# Shaping a nanobody against the ribonuclease VapC

The nanobody covers a surface of the bacterial ribonuclease VapC where helices carrying aromatic and aliphatic side chains meet short strands and loops, with acidic residues scattered among them.

Target sequence: MASAANGLLVIDTDVLIDYLRDQPLAVAFLEGCDQPLAASVVSIAELYVGVREGVERQRLDAFVSAFEVLPLEKEAAMKAGLLRRQYGRSHGTGLADALIAASVQAGGATLATLNRRHFPMLANVLVPYAKGG

Starting nanobody: EVQLQASGGGLVQAGGSLRLSCAASGSVSRIQSMAWYRQSPGKERELVAKSFLVRTKYADSVKGRFTISNDAAKNTVDLQMNSLKPEDTAVYYCNAKVGLRYGGRYTTEDVWGQGTQVTVSS

Here is the predicted structure of the unmutated complex.
């Protein structure tokens, strides 16, 4: 597998959630990665929306600490708005998707996601597994 | 440069406990996995315990007796070894897969600590 220009593999929220729920394919994918793993601040925010306090929260805090964290700078945020406007209707690209995409572009990284359709603006997208039978 | 410093080995009687500690030093990095391996004379190095992200796995021979813990904020991994048996005698090595940054590029490296001797007498 060819690595991204900066070497990072950014893991989209859907894959992170699958891993945290012990989905076997997500676990195998992440445990088999030799690339440095990263997550966008947008994905981190999405994970914390649903977390319950206590043990679940402590586990999530530990999980997030293991990733390189992609920041969201002003320029990337501006670009994300324009990407959402351009691709929202045609490709289902939500604002969160657009923010993640802009951050990935700014860092020169590869995105791993199950929703390739939402990311037409990215040249290199890895779809690591399919959950259908 | 990243280095691992292992400590905590020693001589202990069967049934006793030891706690091994492995500290990473160097530039701030993201540790993706940390593991303990062991090697007895004349045998291959074997995995004892591994922590990857928030999941752990153990060799069958140590399940229920050993506990690995990883503190990514402190870049340390500990191995609490309880109910030690003579067959646990070995040199124990810590290993980490760490994320590093070189001139705007990111890589991962496997880093190994120097071994620490654990001797369990009957």
């Amino acid at each position: 597998m060819a690595s991204a220009a900066n070497g990072l593999l950014v893991i989209d929220t859907d894959v992170l959630i699958d891993y945290l729920r012990d989905q076997p394919l997500a676990v195998a994918f992440l445990e088999g990665c030799d690339q440095p793993l990263a997550a966008s601040v947008v994905s981190i925010a999405e994970l914390y929306v649903g977390v319950r306090e206590g043990v679940e929260r402590q586990r999530l805090d530990a999980f997030v600490s293991a990733f390189e964290v992609l920041p969201l700078e002003k320029e990337a945020a501006m670009k994300a708005g324009l990407l959402r406007r351009q691709y929202g209707r045609s490709h289902g690209t939500g604002l969160a998707d657009a923010l993640i995409a802009a951050s990935v572009q700014a860092g020169g990284a590869t995105l791993a996601t199950l929703n390739r359709r939402h990311f037409p603006m990215l040249a290199n997208v890895l779809v690591p597994y399919a959950k259908g039978g | 440069e990243v280095q691992l410093q292992a400590s905590g080995g020693g001589l202990v009687q069967a049934g006793g406990s030891l706690r091994l500690s492995c500290a990473a030093s160097g530039s701030v990095s993201r540790i993706q996995s940390m593991a303990w391996y062991r090697q007895s004379p004349g045998k291959e190095r074997e995995l004892v315990a591994k922590s990857f992200l928030v999941r752990t796995k153990y060799a069958d021979s140590v399940k229920g007796r050993f506990t690995i813990s990883n503190d990514a904020a402190k870049n340390t991994v500990d191995l609490q070894m309880n109910s030690l048996k003579p067959e646990d005698t070995a040199v124990y090595y810590c290993n980490a897969k760490v994320g590093l940054r070189y001139g705007g590029r990111y890589t991962t490296e496997d880093v190994w600590g120097q071994g620490t001797q654990v001797t369990v007498s009957s």

All structures and outcomes here come from computation, with no affinity measured. Residues are numbered sequentially along each chain, without an antibody numbering scheme. Every swap is in the nanobody, and each variant is compared with the template, the best design up to that point.

## Y106N

Y106 in CDR3 lies against target N6, L8, P36 and E68, with a backbone hydrogen bond to N6. Asparagine is predicted to diminish binding sharply. No reliable pose emerges, probably because a small amide cannot cover the surface the ring did.

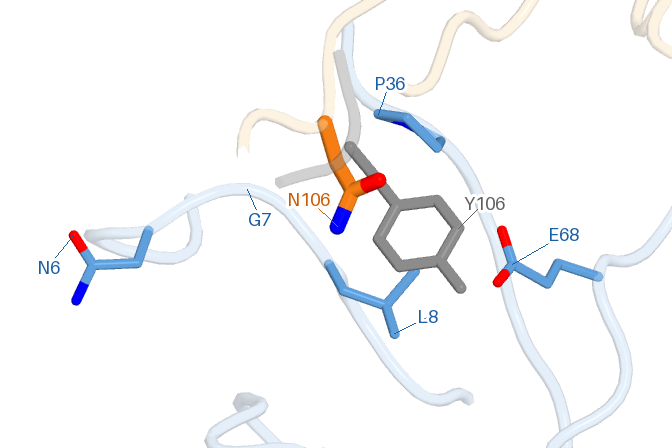
Y106N beside target N6, L8, P36 and E68, with the old side chain gray, the new one orange and target residues blue. Dashes in these pictures mark polar contacts in a single prediction; the text counts only contacts that most of the models share.

## Q32K

Q32 in CDR1 rests on target L37 and hydrogen-bonds to its backbone. With lysine, computed binding falls steeply. The complex is too uncertain to interpret, although an ammonium group may be a poor substitute for the amide's hydrogen-bonding geometry.

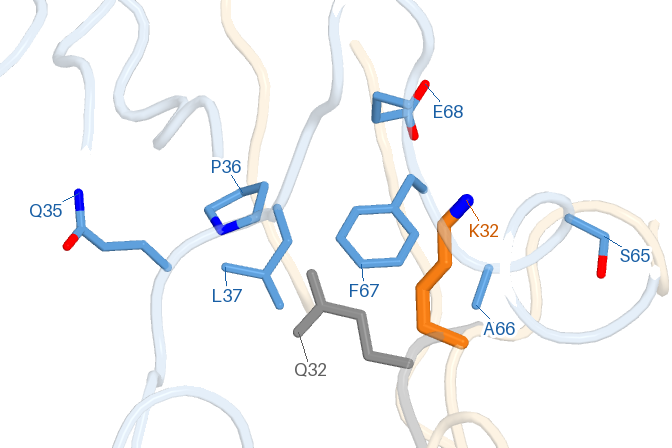
Q32K near target Q35, P36 and L37.

## R30N + L53E

R30 in CDR1 contacts target A66, F67 and E68, bonding to the F67 backbone, while L53 in CDR2 nestles among target Y19, L30, F63 and F67. The pair brings a large predicted loss. No convincing pose remains. A carboxylate in that hydrophobic patch is a plausible cause, but the swaps are not separated.

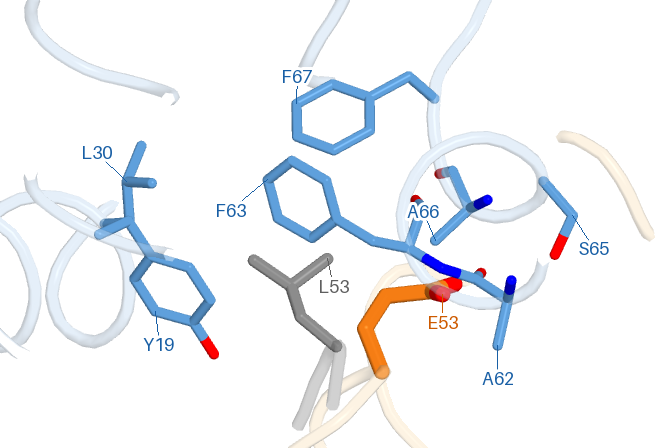
L53E, overlaid on the template's pose, among target Y19, L30, F63 and F67.

## L53D + Y106H

These swaps replace the leucine on the target's hydrophobic patch and the tyrosine over target L8 and P36. The variant is far less likely to bind, by the model. Its placement is uncertain, and either a buried acid or a smaller ring could be responsible.

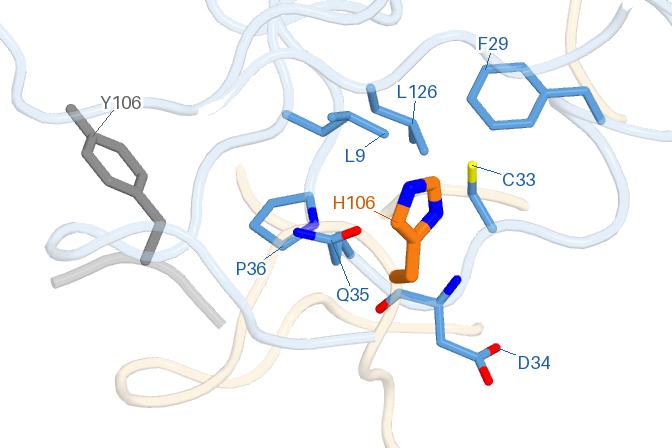
Y106H, overlaid on the template's pose, near target D34, Q35 and P36.

## R30S + I31V + Q32R

In CDR1, R30 lies along target A66 to E68, I31 grazes target A66, and Q32 bonds to target L37. Predicted affinity increases, and this variant becomes the template.

S30 touches target F67 and hydrogen-bonds to E68, while V31 brushes target S65 and A66. R32 stays against target L37 and bonds to the C33 and Q35 backbones. These bonds may outweigh contacts lost at nanobody F52 and Y106, though no single swap can be credited. Positive charge alone seems not to explain the earlier lysine result.

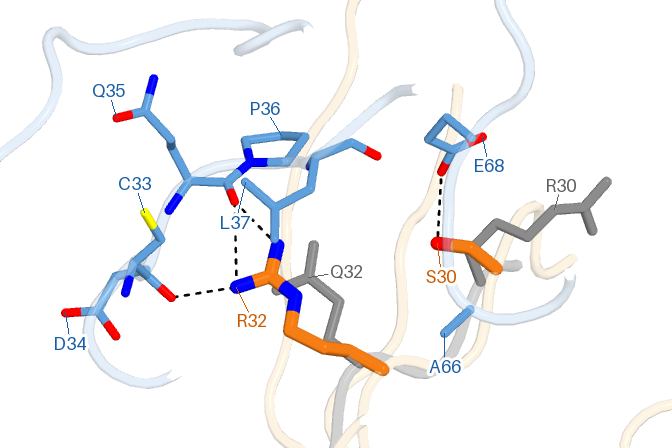
Q32R and R30S with target C33, Q35, L37 and E68.

## S29D + V54L + G99F

S29 in CDR1 hydrogen-bonds to target E68, V54 in CDR2 sits on target R59, A62 and F63, and G99 in CDR3 skims target E68. Computed binding goes down.

The pose shifts, with L54 reaching target Y19 and F99 covering target P36 and E68. D29 has no stable partner, and nanobody S30 also loses its bond to target E68. Repulsion between the acids or the added bulk may displace the loops.

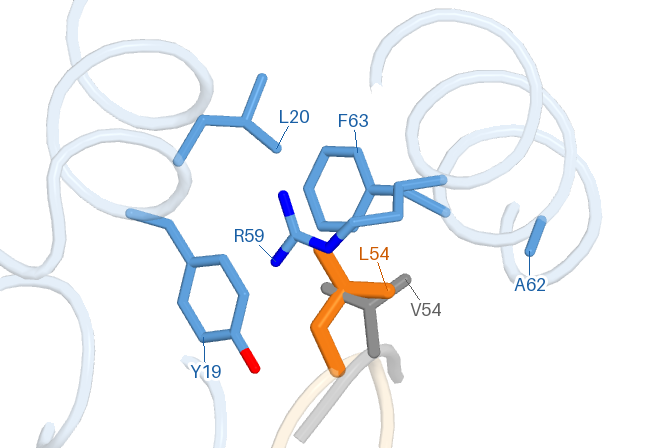
V54L near target Y19, R59, A62 and F63.

## T56L + G104D

Neither T56 in CDR2 nor G104 in CDR3 touches the target consistently. The swaps are predicted to boost binding, and both join the template. The new residues also lack stable partners, so contacts do not explain the gain.

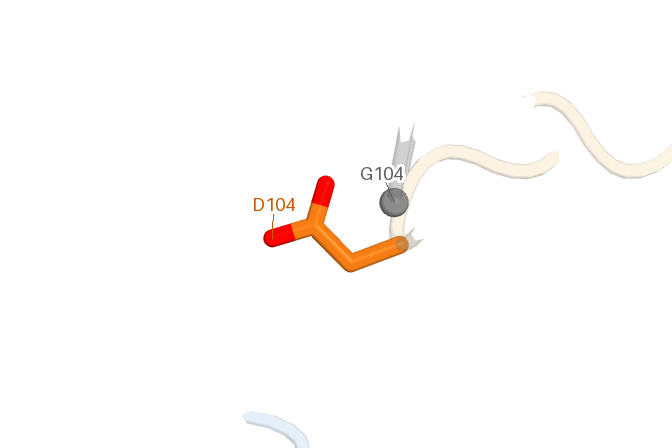
G104D, with no target residue close enough to show.

## S29D + R55I + Y106N

S29 bonds to target E68, and Y106 covers target L8, P36 and E68. R55 in CDR2 lies on target Y19 and V27 and forms salt bridges with D22 and E31. Predicted affinity decreases greatly. No dependable pose is found. Y106N did as much alone, so the cost of the other swaps is unknown.

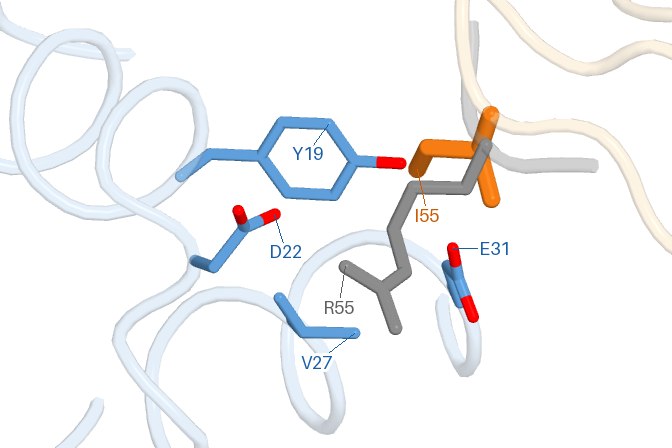
R55I, overlaid on the template's pose, with target Y19, D22, V27 and E31.

## G99S + E109K

In CDR3, G99 skims target E68 and E109 has no lasting contact. Computed binding is essentially unchanged, and the template stays. S99 only brushes target P36 and E68, and K109 finds no partner. Contacts gained in CDR2 and CDR3 may offset those lost in CDR1.

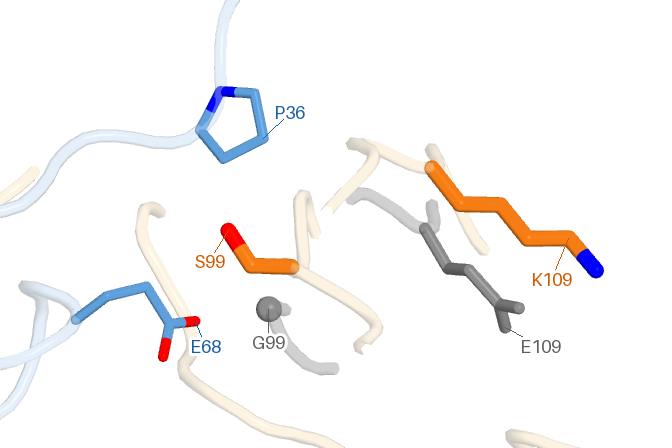
G99S and E109K, shown with target P36 and E68.

## S29V + L53R

S29 hydrogen-bonds to target E68, while L53 contacts target Y19, L30 and F67. The result is a predicted loss. V29 touches target E68 but has no hydroxyl to bond with it, and R53 leaves the hydrophobic patch, only grazing target A62, S65 and A66. Either change could account for the decline.

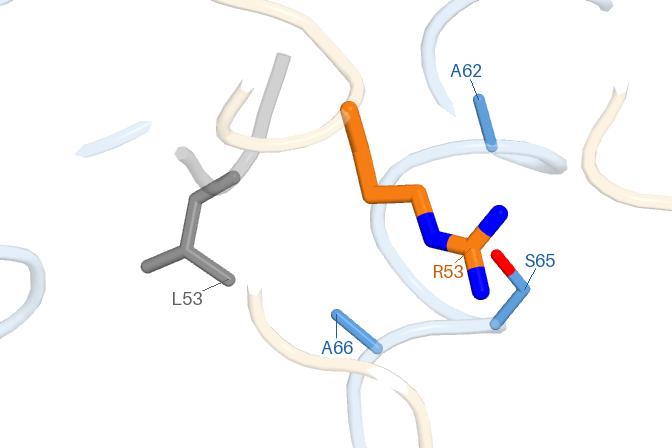
L53R near target A62, S65 and A66, with the old binder overlaid on the new pose.

## G99S + T107S

G99 lightly touches target E68, and T107, also in CDR3, lightly touches target P36. Predicted affinity holds about level, so neither swap is kept. Both serines make only glancing contact, probably adding little buried surface.

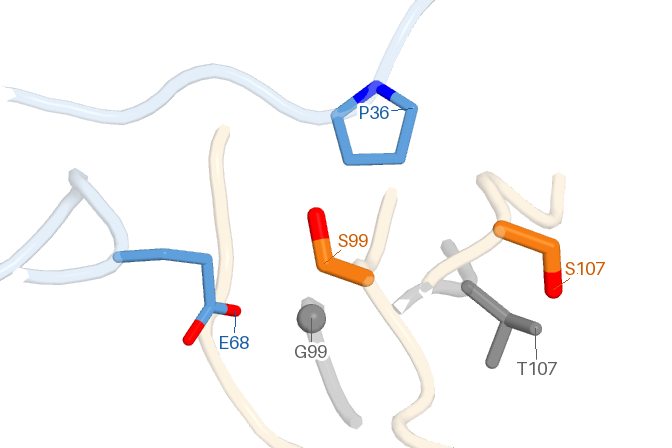
G99S and T107S beside target P36 and E68.

## G99T

G99 has no side chain to offer nearby target E68. With threonine alone, computed binding goes up, giving a new template.

T99 settles against target P36 and E68, while nanobody F52 and L53 gain hydrophobic contacts and CDR1 loses some of its own. Serine variants show similar rearrangements without a gain, which suggests that threonine's extra methyl group makes the difference.

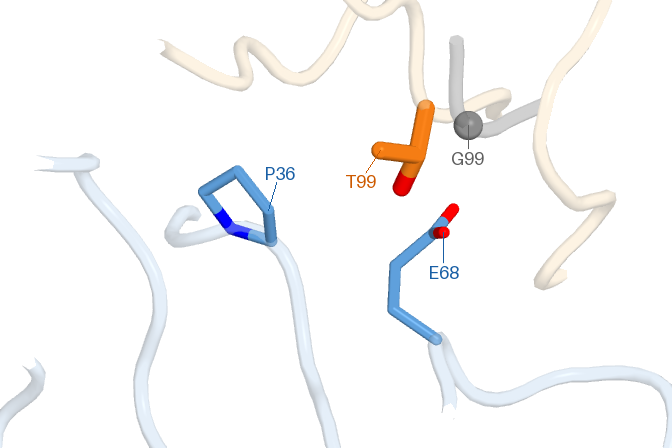
G99T next to target P36 and E68.

## R32Q + L100V

R32 rests on target L37 and bonds to the C33 and Q35 backbones, whereas L100 in CDR3 has no regular contact. This variant is more likely to bind, by the model, and both swaps carry forward.

The restored Q32 keeps the contacts with target L37 and Q35, and nanobody K97 takes up the bond to target C33. V100 makes no stable contact. The shorter glutamine may leave room for K97, but its effect is not isolated.

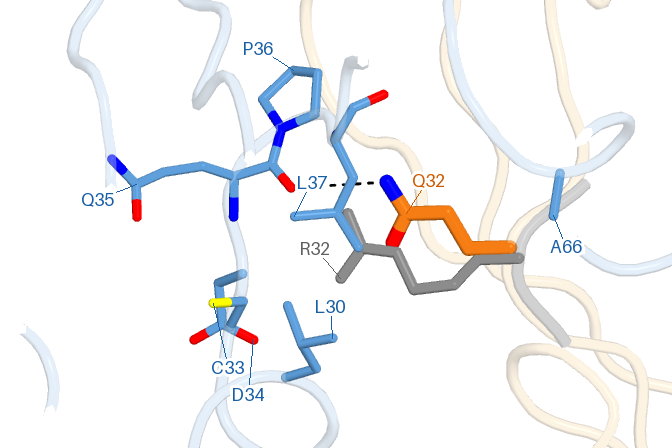
R32Q near target C33, Q35 and L37.

## S30F + D104E + Y106H

S30 hydrogen-bonds to target E68, D104 grazes target A2 and N6, and Y106 covers target L8, P36 and E68. Together the swaps are predicted to diminish binding severely.

F30 lies on target F67 and E68 without the serine's bonds, and E104 remains peripheral. H106 still touches target L8 and P36 and bonds to E68, but nanobody T99 loses contact with that glutamate. Looser anchoring around it may contribute.

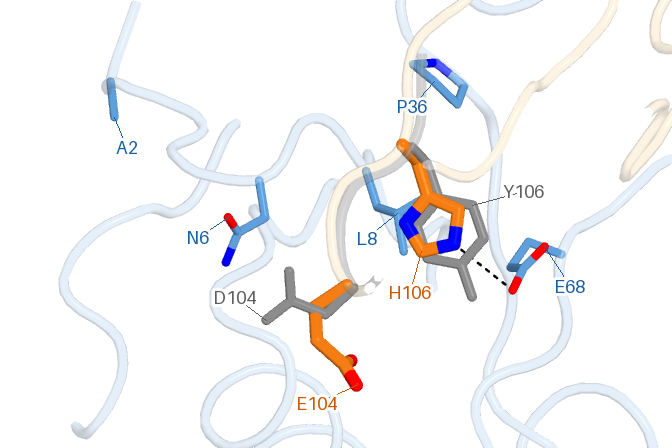
Y106H and D104E with target A2, N6, L8, P36 and E68.

## L53K + V54A + R105K

L53 fills the patch of target Y19, L30, F63 and F67, V54 contacts target R59, A62 and F63, and R105 in CDR3 brushes target A5 and N6. Predicted affinity decreases.

K53 gives up target Y19 and L30, turning toward L37 and the A66 backbone, and A54 retains only target A62. K105 bonds to the target A5 backbone, which seems too little to repay the lost hydrophobic coverage.

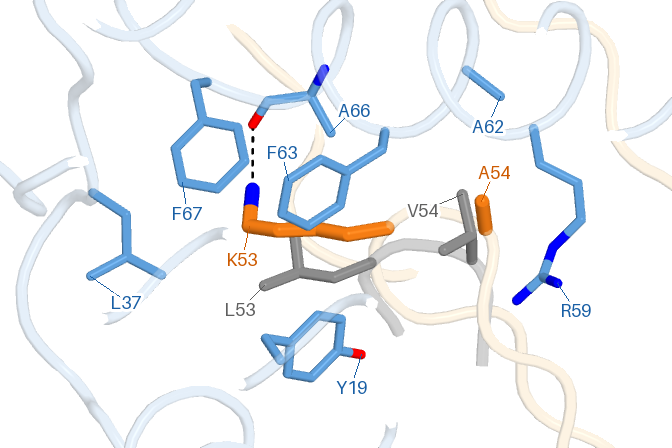
L53K and V54A among target Y19, L37, A62, F63, A66 and F67.

## R55M + Y106H

R55 pairs with target D22 and E31, and Y106 lies over target L8, P36 and E68. Computed binding drops a long way. M55 touches target Y19 and D22 but cannot form salt bridges, while H106 keeps the tyrosine's partners. Lost charge pairing is a likely contributor, though every variant containing H106 fares poorly and the smaller ring may matter too.

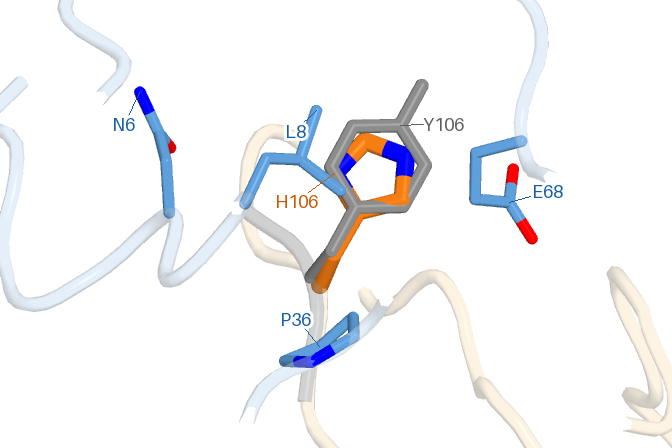
Y106H beside target N6, L8, P36 and E68.

## The design with R30S + I31V + T56L + G99T + L100V + G104D

The best design carries these swaps, with position 32 back at glutamine. Its interface is confidently modelled, and it is predicted to bind far better than the starting nanobody.

Final nanobody: EVQLQASGGGLVQAGGSLRLSCAASGSVSSVQSMAWYRQSPGKERELVAKSFLVRLKYADSVKGRFTISNDAAKNTVDLQMNSLKPEDTAVYYCNAKVTVRYGDRYTTEDVWGQGTQVTVSS

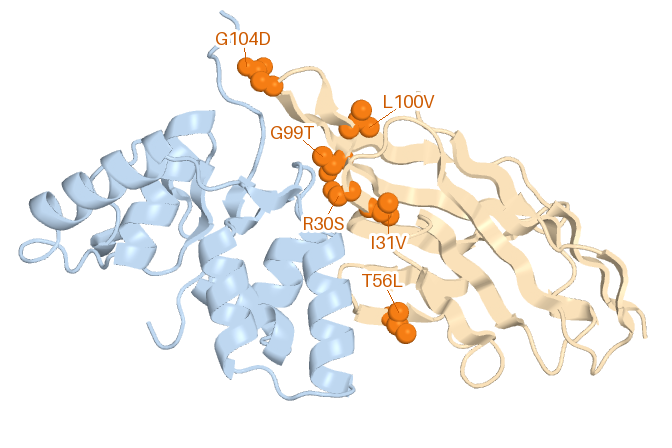
The whole final complex, with the target pale blue, the nanobody pale orange and side chains that differ from the start as orange spheres.

## What VapC wants from a binder

In CDR2, the predictions favor hydrophobic F52, L53 and V54 against the target helices around Y19, L30 and F63, with R55 reaching target D22 and E31. In CDR1, they favor serines at 29 and 30 to hydrogen-bond with target E68, and glutamine or arginine at 32 to reach the backbone beside target L37.

In CDR3, the modelled interface relies on Y106 over target L8 and P36 and a compact threonine at 99 against target P36 and E68. K97 and T108 also hold the target loop at C33 and D34, although neither is varied here.

The clearest changes to avoid are asparagine at 106 and lysine at 32, each a large predicted loss on its own. Evidence from combined swaps also argues against charge at 53, an acid at 29, histidine at 106, bulky rings at 30 or 99, and removing the positive charge at 55.